# Designing a minibinder against an Hsp90 ATPase activator homologue

The target is the Activator of Hsp90 ATPase homologue 1/2-like C-terminal domain-containing protein from Chloroflexota.

Target sequence: MTQQRAEQTIAPVKKVVTVGQSVEDAFRIFTDQIGSWWPLDSHSMGGENAVSCGMDGAVGGHVFEELADGTRLNWGEVLTWDPPNRLAFTWQLNRTPEEAQIIEVTFAATESGTRVELTHSGWERLGAQAAEVRAGYDSGWEFVFVERYGGRVTEEA

Starting binder sequence: MTQFEKNKAYHQRLLRRLVRELKVLLYEVKTTEDPEERRRWKRAFNRLFRYFKSALYFVRDNYGGGEEFLVELEKLGREINQ

This is the structural model for those sequences.
């Protein structure tokens, strides 16, 4: 064991939706139109003051929300920007940089549309909290990604 | 109150509202006689329950606390399956 003896590799959370839209449209809806499906009133750092969210389309840009006073609060930093097939970003929010996690989203053409896969990794960085936080995101991405994003993409088709 | 505390209180108000709404849907599931209508109520309950669970763990991860809502989550989850 090359780490503290209490640490172990923890499986990433993985969620998949298959949608009827093209790879380009599925990517655009995830990124350019994140504000149309992200449940901002419940999943925001600024509470009632959060008015929008978005994503900068470049490595080194951010996934963020905007508050009514114009303040931007960053959720994470874009690590990979490879339209229309892949993006990755850190997921930090109120956590320290050492606790920041990685979300990767891939878009692959299928016979009749697109397979979109979200992978959330880095659970080892959370130590004793990892099991609870991972369980929360496992159910959370089922709502936010599978239901909200997946429903939004299906509605557009 | 600090801005952090105000934001936490906002989320807790949302969670309390979601619990109230879930209890209404649970009542409809338990009292609706028509099987097709009861299934529609149960789908509505299950969708709101996923939202509540997601919102609850977001609060716990970003603000801490929420133990009272974990109790509600467990109770509602058991009752819908009775």
């Amino acid at each position: 064991m090359t780490q503290q003896r209490a640490e172990q590799t923890i499986a990433p959370v993985k969620k998949v939706v298959t949608v009827g839209q093209s790879v380009e449209d599925a990517f655009r809806i995830f990124t350019d139109q994140i504000g149309s499906w992200w449940p901002l009133d419940s999943h925001s750092m600024g509470g009632e003051n959060a008015v929008s969210c978005g994503m900068d389309g470049a490595v080194g840009g951010h996934v963020f929300e905007e508050l009514a006073d114009g303040t931007r609060l960053n959720w994470g930093e874009v690590l990979t920007w490879d339209p229309p097939n892949r993006l990755a970003f850190t997921w930090q929010l109120n956590r320290t940089p050492e606790e920041a996690q990685i979300i990767e989203v891939t878009f692959a053409a299928t016979e009749s549309g697109t397979r979109v896969e979200l992978t959330h990794s880095g659970w080892e960085r959370l130590g004793a909290q990892a099991a609870e936080v991972r369980a929360g995101y496992d159910s959370g991405w089922e709502f936010v990604f599978v239901e909200r994003y997946g429903g939004r993409v299906t509605e557009e088709a | 109150m600090t801005q952090f505390e105000k934001n936490k209180a906002y989320h807790q108000r949302l969670l309390r509202r979601l619990v109230r709404e879930l209890k209404v849907l649970l009542y409809e599931v338990k009292t609706t006689e028509d099987p097709e209508e009861r299934r529609r109520w149960k789908r509505a309950f299950n969708r709101l329950f996923r939202y509540f669970k997601s919102a609850l763990y977001f609060v716990r991860d970003n603000y801490g606390g929420g133990e009272e809502f974990l109790v509600e989550l467990e109770k509602l989850g058991r009752e819908i399956n009775q």

All structures here are modeled rather than measured, so read every effect on binding as a prediction.

## The middle of helix 2

Problem: What does S54T+A55K do at two neighboring positions in the binder's second helix?

Solution: The variant ranks far worse than the starting design, which remains the current lead. Binder Ser54 originally hydrogen-bonds to target His43 and rests against target Phe143, while binder Ala55 just grazes target Ser42 and His43. With both replacements, the binder has no reliably modeled placement, so we cannot read new contacts or separate the two effects.

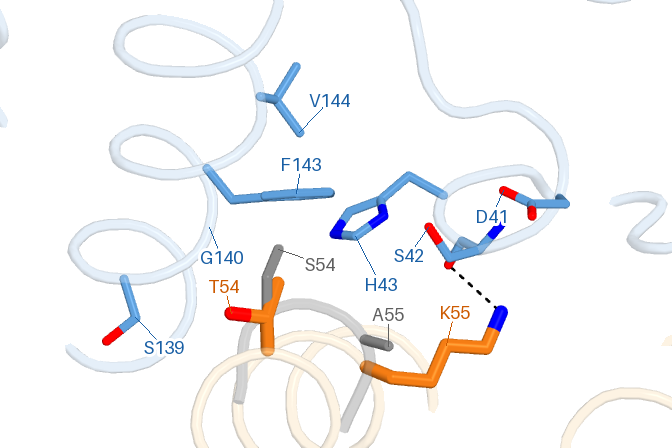
S54T+A55K near target Ser42, His43 and Phe143, with old side chains in gray, new ones in orange and target residues in blue. Dashes in these pictures mark polar contacts in a single prediction; the description keeps to bonds found in a majority of the models.

Problem: How does S54M fare, with a long, nonpolar side chain in place of serine?

Solution: It is predicted to be severely damaging. Binder Met54 touches target His43 and Gly136, but loses the His43 hydrogen bond and the Phe143 contact. The whole binder shifts, and helix 1 gives up contacts with target Asp41, Ser42 and Gly46 while making others. This site probably has little room for more than a small side chain.

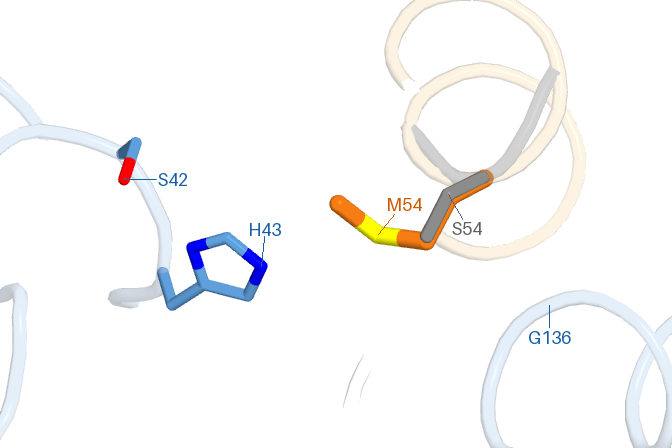
S54M with target Ser42, His43 and Gly136, the old binder overlaid on the new pose.

Problem: What happens with A55K alone?

Solution: This also ranks far worse, again without a trustworthy model of the complex. Binder Ala55 only brushes target Ser42 and His43, but a long, charged lysine may not fit where that methyl group does. A55K is enough to account for the first variant's result, leaving the effect of S54T open.

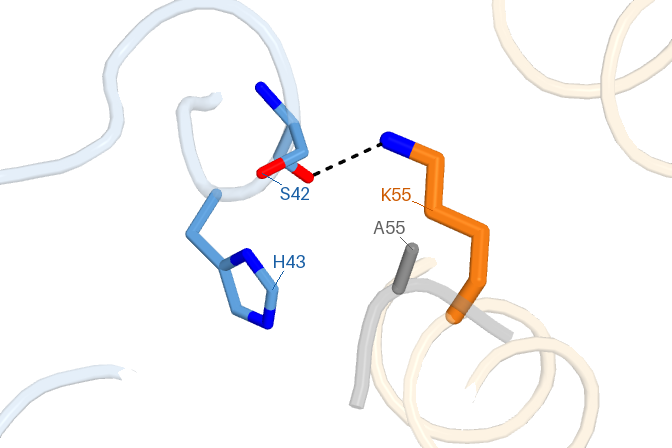
A55K beside target Ser42 and His43.

Problem: How does Y51L, one helical turn earlier, compare with the current lead?

Solution: It is predicted to be tolerated, with no clear gain, so the lead stays. Binder Tyr51 hydrogen-bonds to target Ser42 and lies against Ser42, His43 and Phe143. Leucine keeps only the Phe143 contact. Elsewhere, binder Arg13 forms a salt bridge with target Glu48, which may offset the losses.

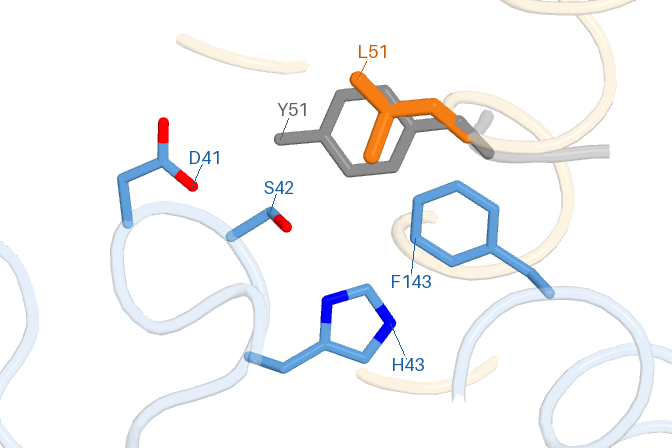
Y51L among target Ser42, His43 and Phe143.

## Along the target loop from Asp41 to Asn49

Problem: What comes of L14V+N81R, in binder helices 1 and 3?

Solution: The pair ranks about level with the lead and is not kept. Binder Leu14 sits against target Ser42, whereas the shorter valine only skims Asp41 and Ser42. Binder position 81 has no lasting contact with the target as either residue. The salt bridge from binder Arg13 to target Glu48 appears again, with no net benefit to the variant.

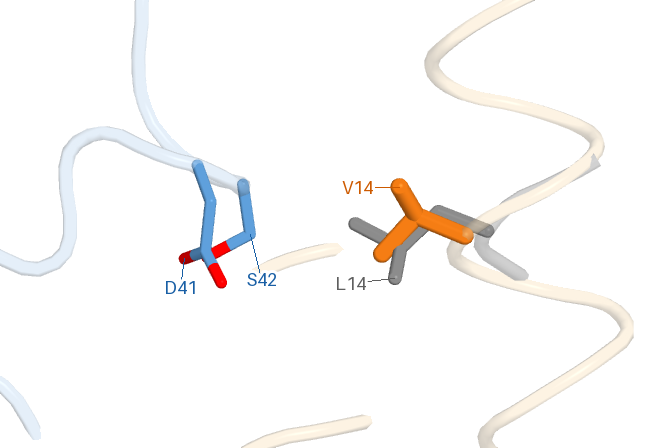
L14V next to target Asp41 and Ser42.

Problem: Does R13V+Y63H, in helix 1 and at the end of helix 2, change the ranking?

Solution: It is computed to be roughly neutral, and the lead is unchanged. Binder Arg13 is at the fringe of target Glu48 in the lead, and valine loses even that contact. Binder Tyr63 hydrogen-bonds to the backbone of target Met45, while histidine simply leans on that residue. Binder His11 and Ser54 also pick up contacts with target Gly47 and Gly140, respectively. The tyrosine's hydrogen bond seems dispensable, at least in this combination.

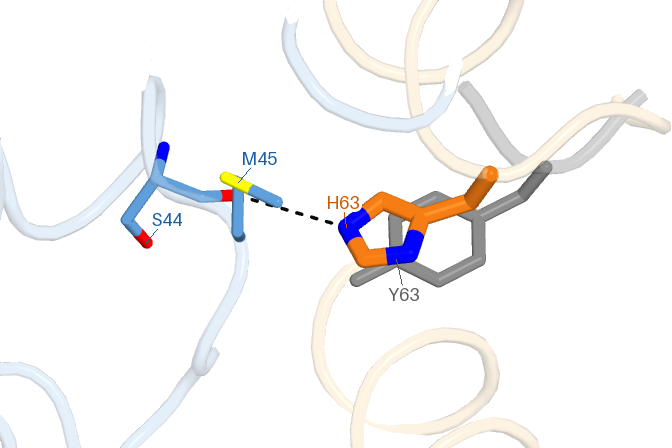
Y63H beside target Ser44 and Met45.

Problem: What is the effect of N7Q, which lengthens an amide side chain in helix 1 by one carbon?

Solution: The replacement is computed to be unfavorable. Binder Asn7 hydrogen-bonds to the backbone of target Met45 and touches Gly46, and glutamine retains only the Gly46 contact. The backbone hydrogen bond between binder Asn62 and target Asn94 also disappears. The longer side chain may sit awkwardly against the loop and disturb the fit nearby.

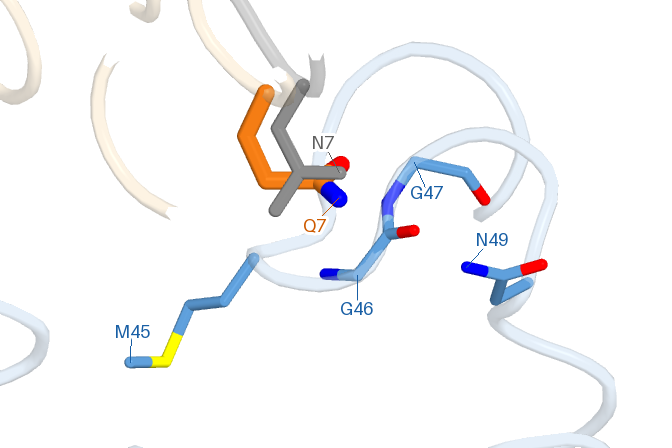
N7Q near target Met45 and Gly46.

Problem: One turn along helix 1, what does Y10Q do?

Solution: It ranks far worse. Binder Tyr10 lies across target Gly47 and Glu48 and hydrogen-bonds to the backbone of Asp41. Glutamine still touches Gly47 and Glu48, but bonds to the Glu48 backbone instead. Hydrogen bonds are evidently not interchangeable here: tyrosine probably suits the loop by combining a flat surface with the reach to Asp41.

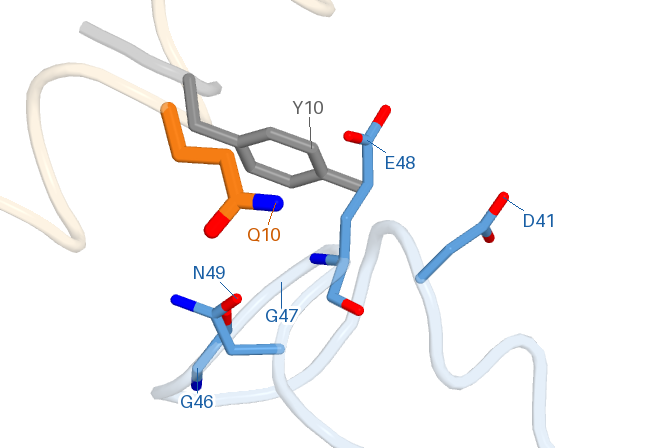
Y10Q with target Asp41, Gly47 and Glu48.

Problem: How does the interface respond to F58N in helix 2?

Solution: The change is predicted to be strongly damaging. Binder Phe58 nestles against target His43, Ser44 and Leu93. Asparagine trades those contacts for a hydrogen bond to the backbone of target Ser42, and binder His11 gains a contact with target Gly47. The likely cost is the loss of a large hydrophobic surface that a small amide cannot replace.

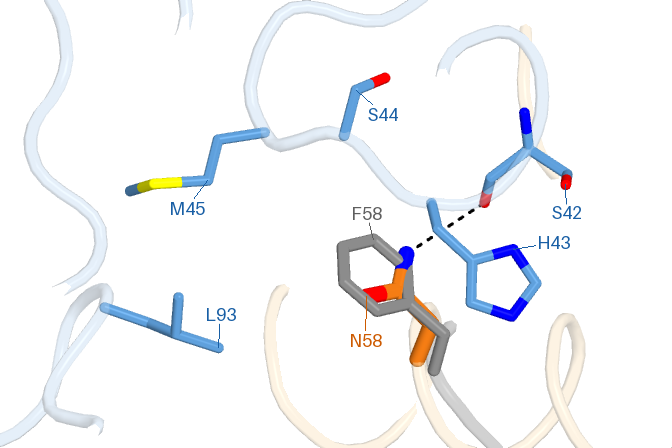
F58N among target Ser42, His43, Ser44 and Leu93.

Problem: Where does Y51I rank, with the isomer of the leucine tried earlier?

Solution: It ranks worse than the lead. Like leucine, binder Ile51 keeps target Phe143 and loses Ser42 and His43. This time binder Arg50 gains a contact with target Glu142, and the Arg13 salt bridge does not appear. That missing bridge could matter, as could isoleucine's branching close to the backbone, which helices accommodate less readily.

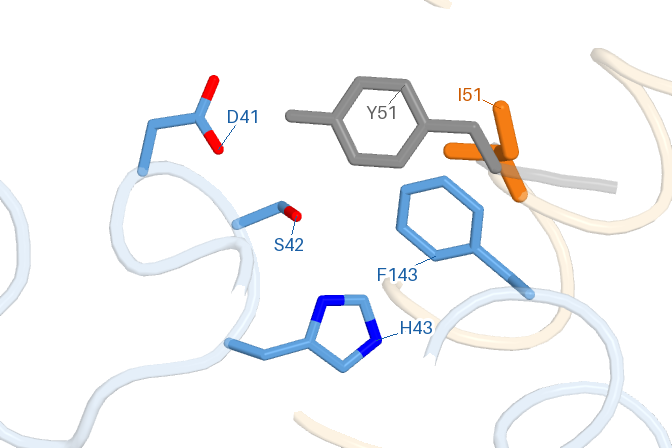
Y51I near target Ser42, His43 and Phe143.

Problem: What does N7V+D61T do, with one replacement in each contacting helix?

Solution: The combination is predicted to be tolerated, but does not displace the lead. Binder Val7 stays against target Gly46 without the hydrogen bond to Met45. Binder Asp61 had a salt bridge with target Arg95, and threonine touches target Tyr137 instead. Neither polar interaction looks indispensable, although the replacements could compensate for each other. The lost Met45 bond may therefore not be the whole explanation for N7Q.

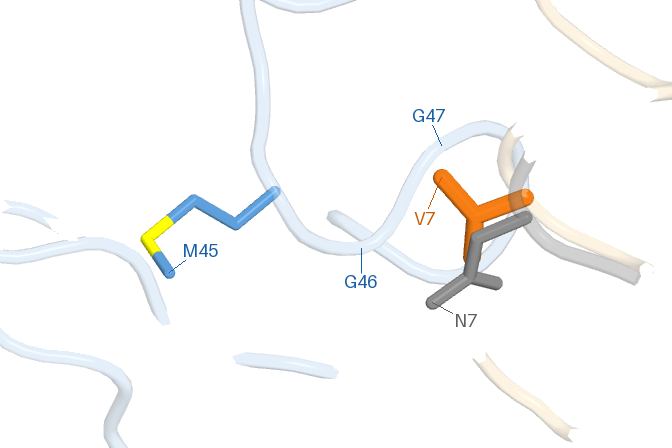
N7V beside target Met45 and Gly46.

Problem: How does Y10R fare, bringing a positive charge to helix 1?

Solution: It is computed to be unfavorable, though less so than Y10Q. Binder Arg10 touches target Asn49 and abandons tyrosine's contacts with Asp41, Gly47 and Glu48. A new salt bridge from binder Arg17 to target Glu48 may soften the loss. Both replacements at position 10 suggest that the ring and its bond to Asp41 are hard to substitute.

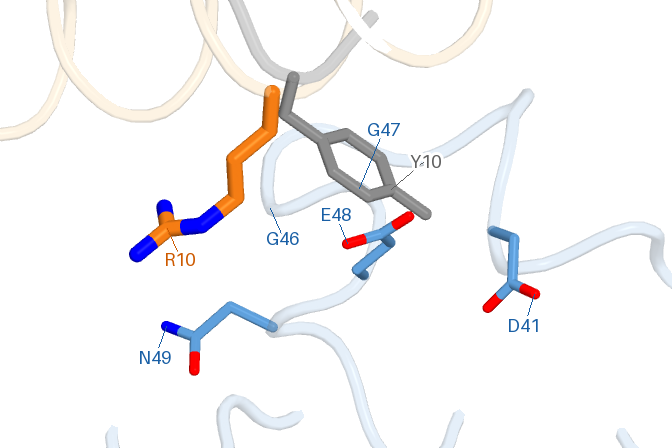
Y10R with target Asp41, Gly47, Glu48 and Asn49.

## Around target Ser42 and His43

Problem: What results from L14Y+S54T, which enlarges a side chain in each of helices 1 and 2?

Solution: The variant ranks far worse. Binder Tyr14 keeps leucine's contact with target Ser42 and adds Asp41. Binder Thr54 preserves serine's hydrogen bond to target His43 and its Phe143 contact, and engages His43 further, including through a backbone hydrogen bond. These richer contacts do not explain the result. Crowding is plausible, but neither replacement can be singled out.

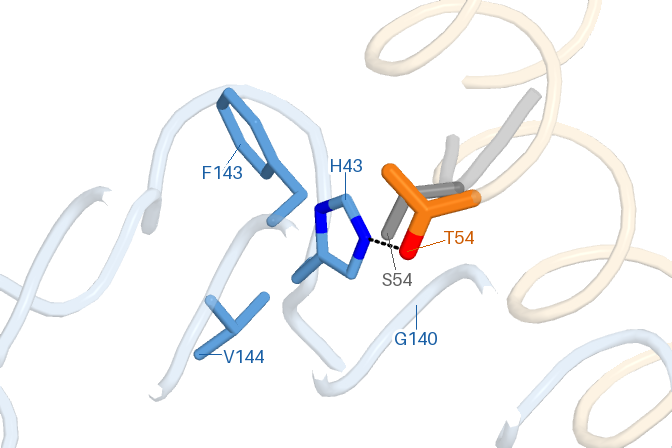
S54T near target His43 and Phe143.

Problem: What about L14H+Y51F, again spanning helices 1 and 2?

Solution: Together they are predicted to be damaging. Binder His14 touches target Ser42 as leucine does, and binder His11 gains target Gly47. Binder Phe51 keeps the ring contacts with target Ser42, His43 and Phe143, but has no hydroxyl to bond to Ser42. That loss may contribute, yet Leu51 lacks the same bond and is tolerated, so His14 may be responsible too.

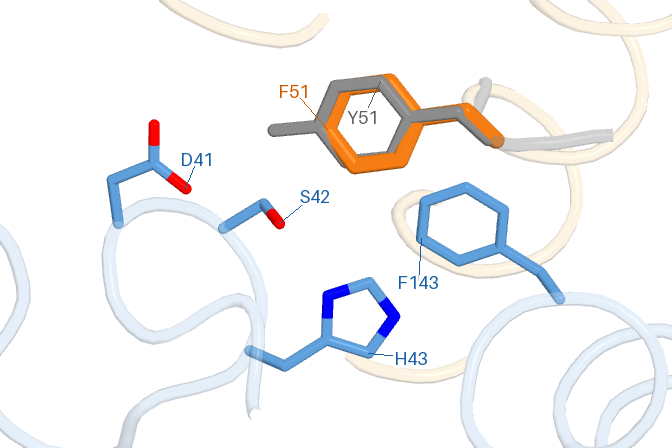
Y51F among target Ser42, His43 and Phe143.

Problem: How does Y51H compare, with a smaller ring at this helix 2 position?

Solution: It is predicted to be advantageous and becomes the current lead. Binder His51 keeps the hydrogen bond to target Ser42 and the contact with Phe143, while shedding tyrosine's packing against Ser42 and His43. Binder Arg13 forms its salt bridge with target Glu48, and binder Leu14 now reaches target Asp41. A compact, polar ring may let helix 1 settle against the loop without sacrificing the Ser42 bond.

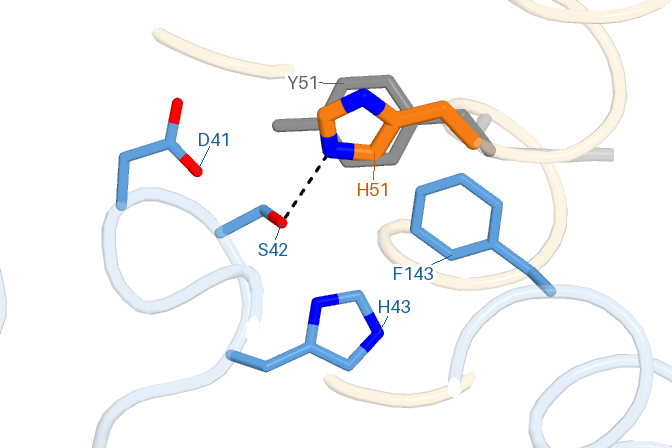
Y51H with target Ser42, His43 and Phe143.

## Helix 1 and the end of helix 2

Problem: With His51 in place, what does L14V+Y63F do?

Solution: The pair ranks better, and both replacements join Y51H in the current lead. Binder Val14 keeps target Ser42 but lets go of Asp41. Binder Phe63 gives up tyrosine's hydrogen bond to the backbone of target Met45 and rests against that residue instead, a natural pairing of nonpolar groups. L14V appeared earlier in a neutral variant, but with a different partner and lead, so neither replacement can take sole credit.

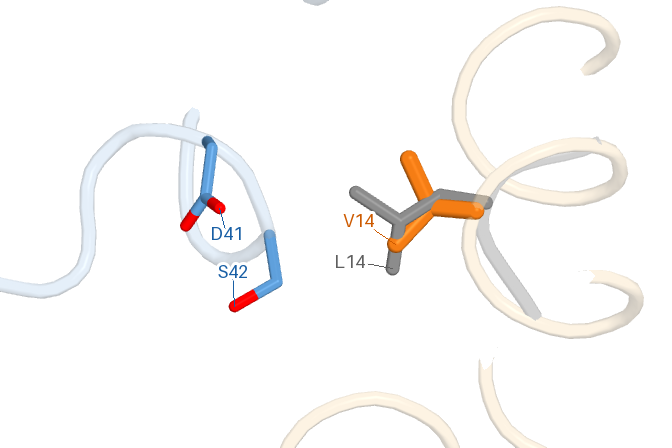
L14V next to target Asp41 and Ser42.

Problem: What does N62Y, near the end of helix 2, do to this lead?

Solution: It is computed to make little difference and is not carried forward. In the lead, binder Asn62 touches target Met45 and makes a backbone hydrogen bond with Asn94. Tyrosine loses that bond but spreads over target Met45, Leu93 and Asn94. Elsewhere, binder Asn7 gains target Gly47, and binder His11 and Ser54 gain hydrogen bonds to target Ser44 and the Gly140 backbone, respectively. The gains and the loss may simply balance.

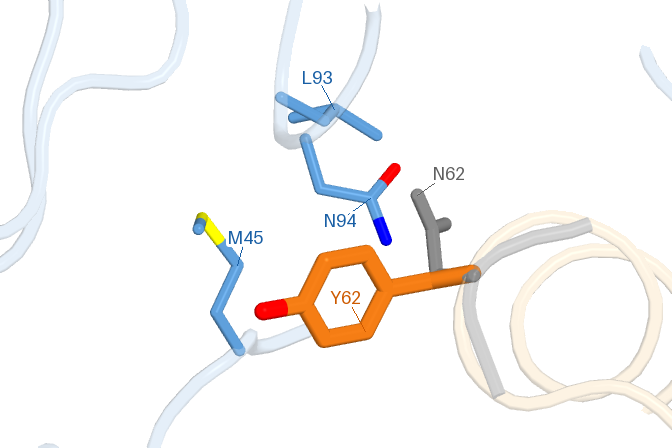
N62Y among target Met45, Leu93 and Asn94.

## What this target wants from a binder

The best design overall carries L14V+Y51H+Y63F. It ranks far better than the start, and its interface is predicted with confidence.

Final binder sequence: MTQFEKNKAYHQRVLRRLVRELKVLLYEVKTTEDPEERRRWKRAFNRLFRHFKSALYFVRDNFGGGEEFLVELEKLGREINQ

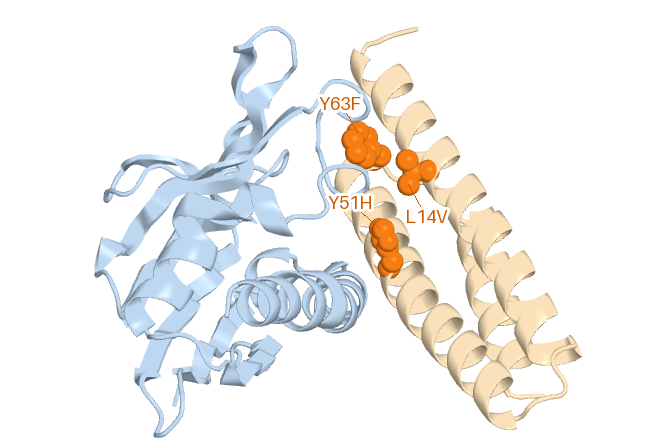
The final complex, with the target in pale blue, the binder in pale orange and the side chains that differ from the start as orange spheres.

The predictions favor a binder that fits closely along the target loop from Asp41 to Glu48. On binder helix 1, they favor Tyr10, with its ring over the loop and a hydrogen bond to the target's Asp41 backbone. Binder Asn7 and His11 add bonds to the backbone of target Met45 and Ser44, and a modest nonpolar residue such as Val14 suits target Ser42.

On binder helix 2, the preferred arrangement is a compact hydrogen-bonding ring at 51, a small serine at 54 facing target His43, an alanine at 55, and a large hydrophobic ring at 58. Binder Phe63 against target Met45 is favored in combination with Val14. Salt bridges from binder Arg13, Arg50, Arg60 and Asp61 reach target Glu48, Glu147, Glu132 and Arg95, respectively, though Arg13 and Asp61 can each be replaced in variants that rank about level.

The models argue against long side chains at binder positions 54 and 55, against giving up the rings at 10 and 58, and against Gln7 or Ile51. They also offer no reason to chase extra contacts for their own sake, since several variants gain hydrogen bonds and still rank no better.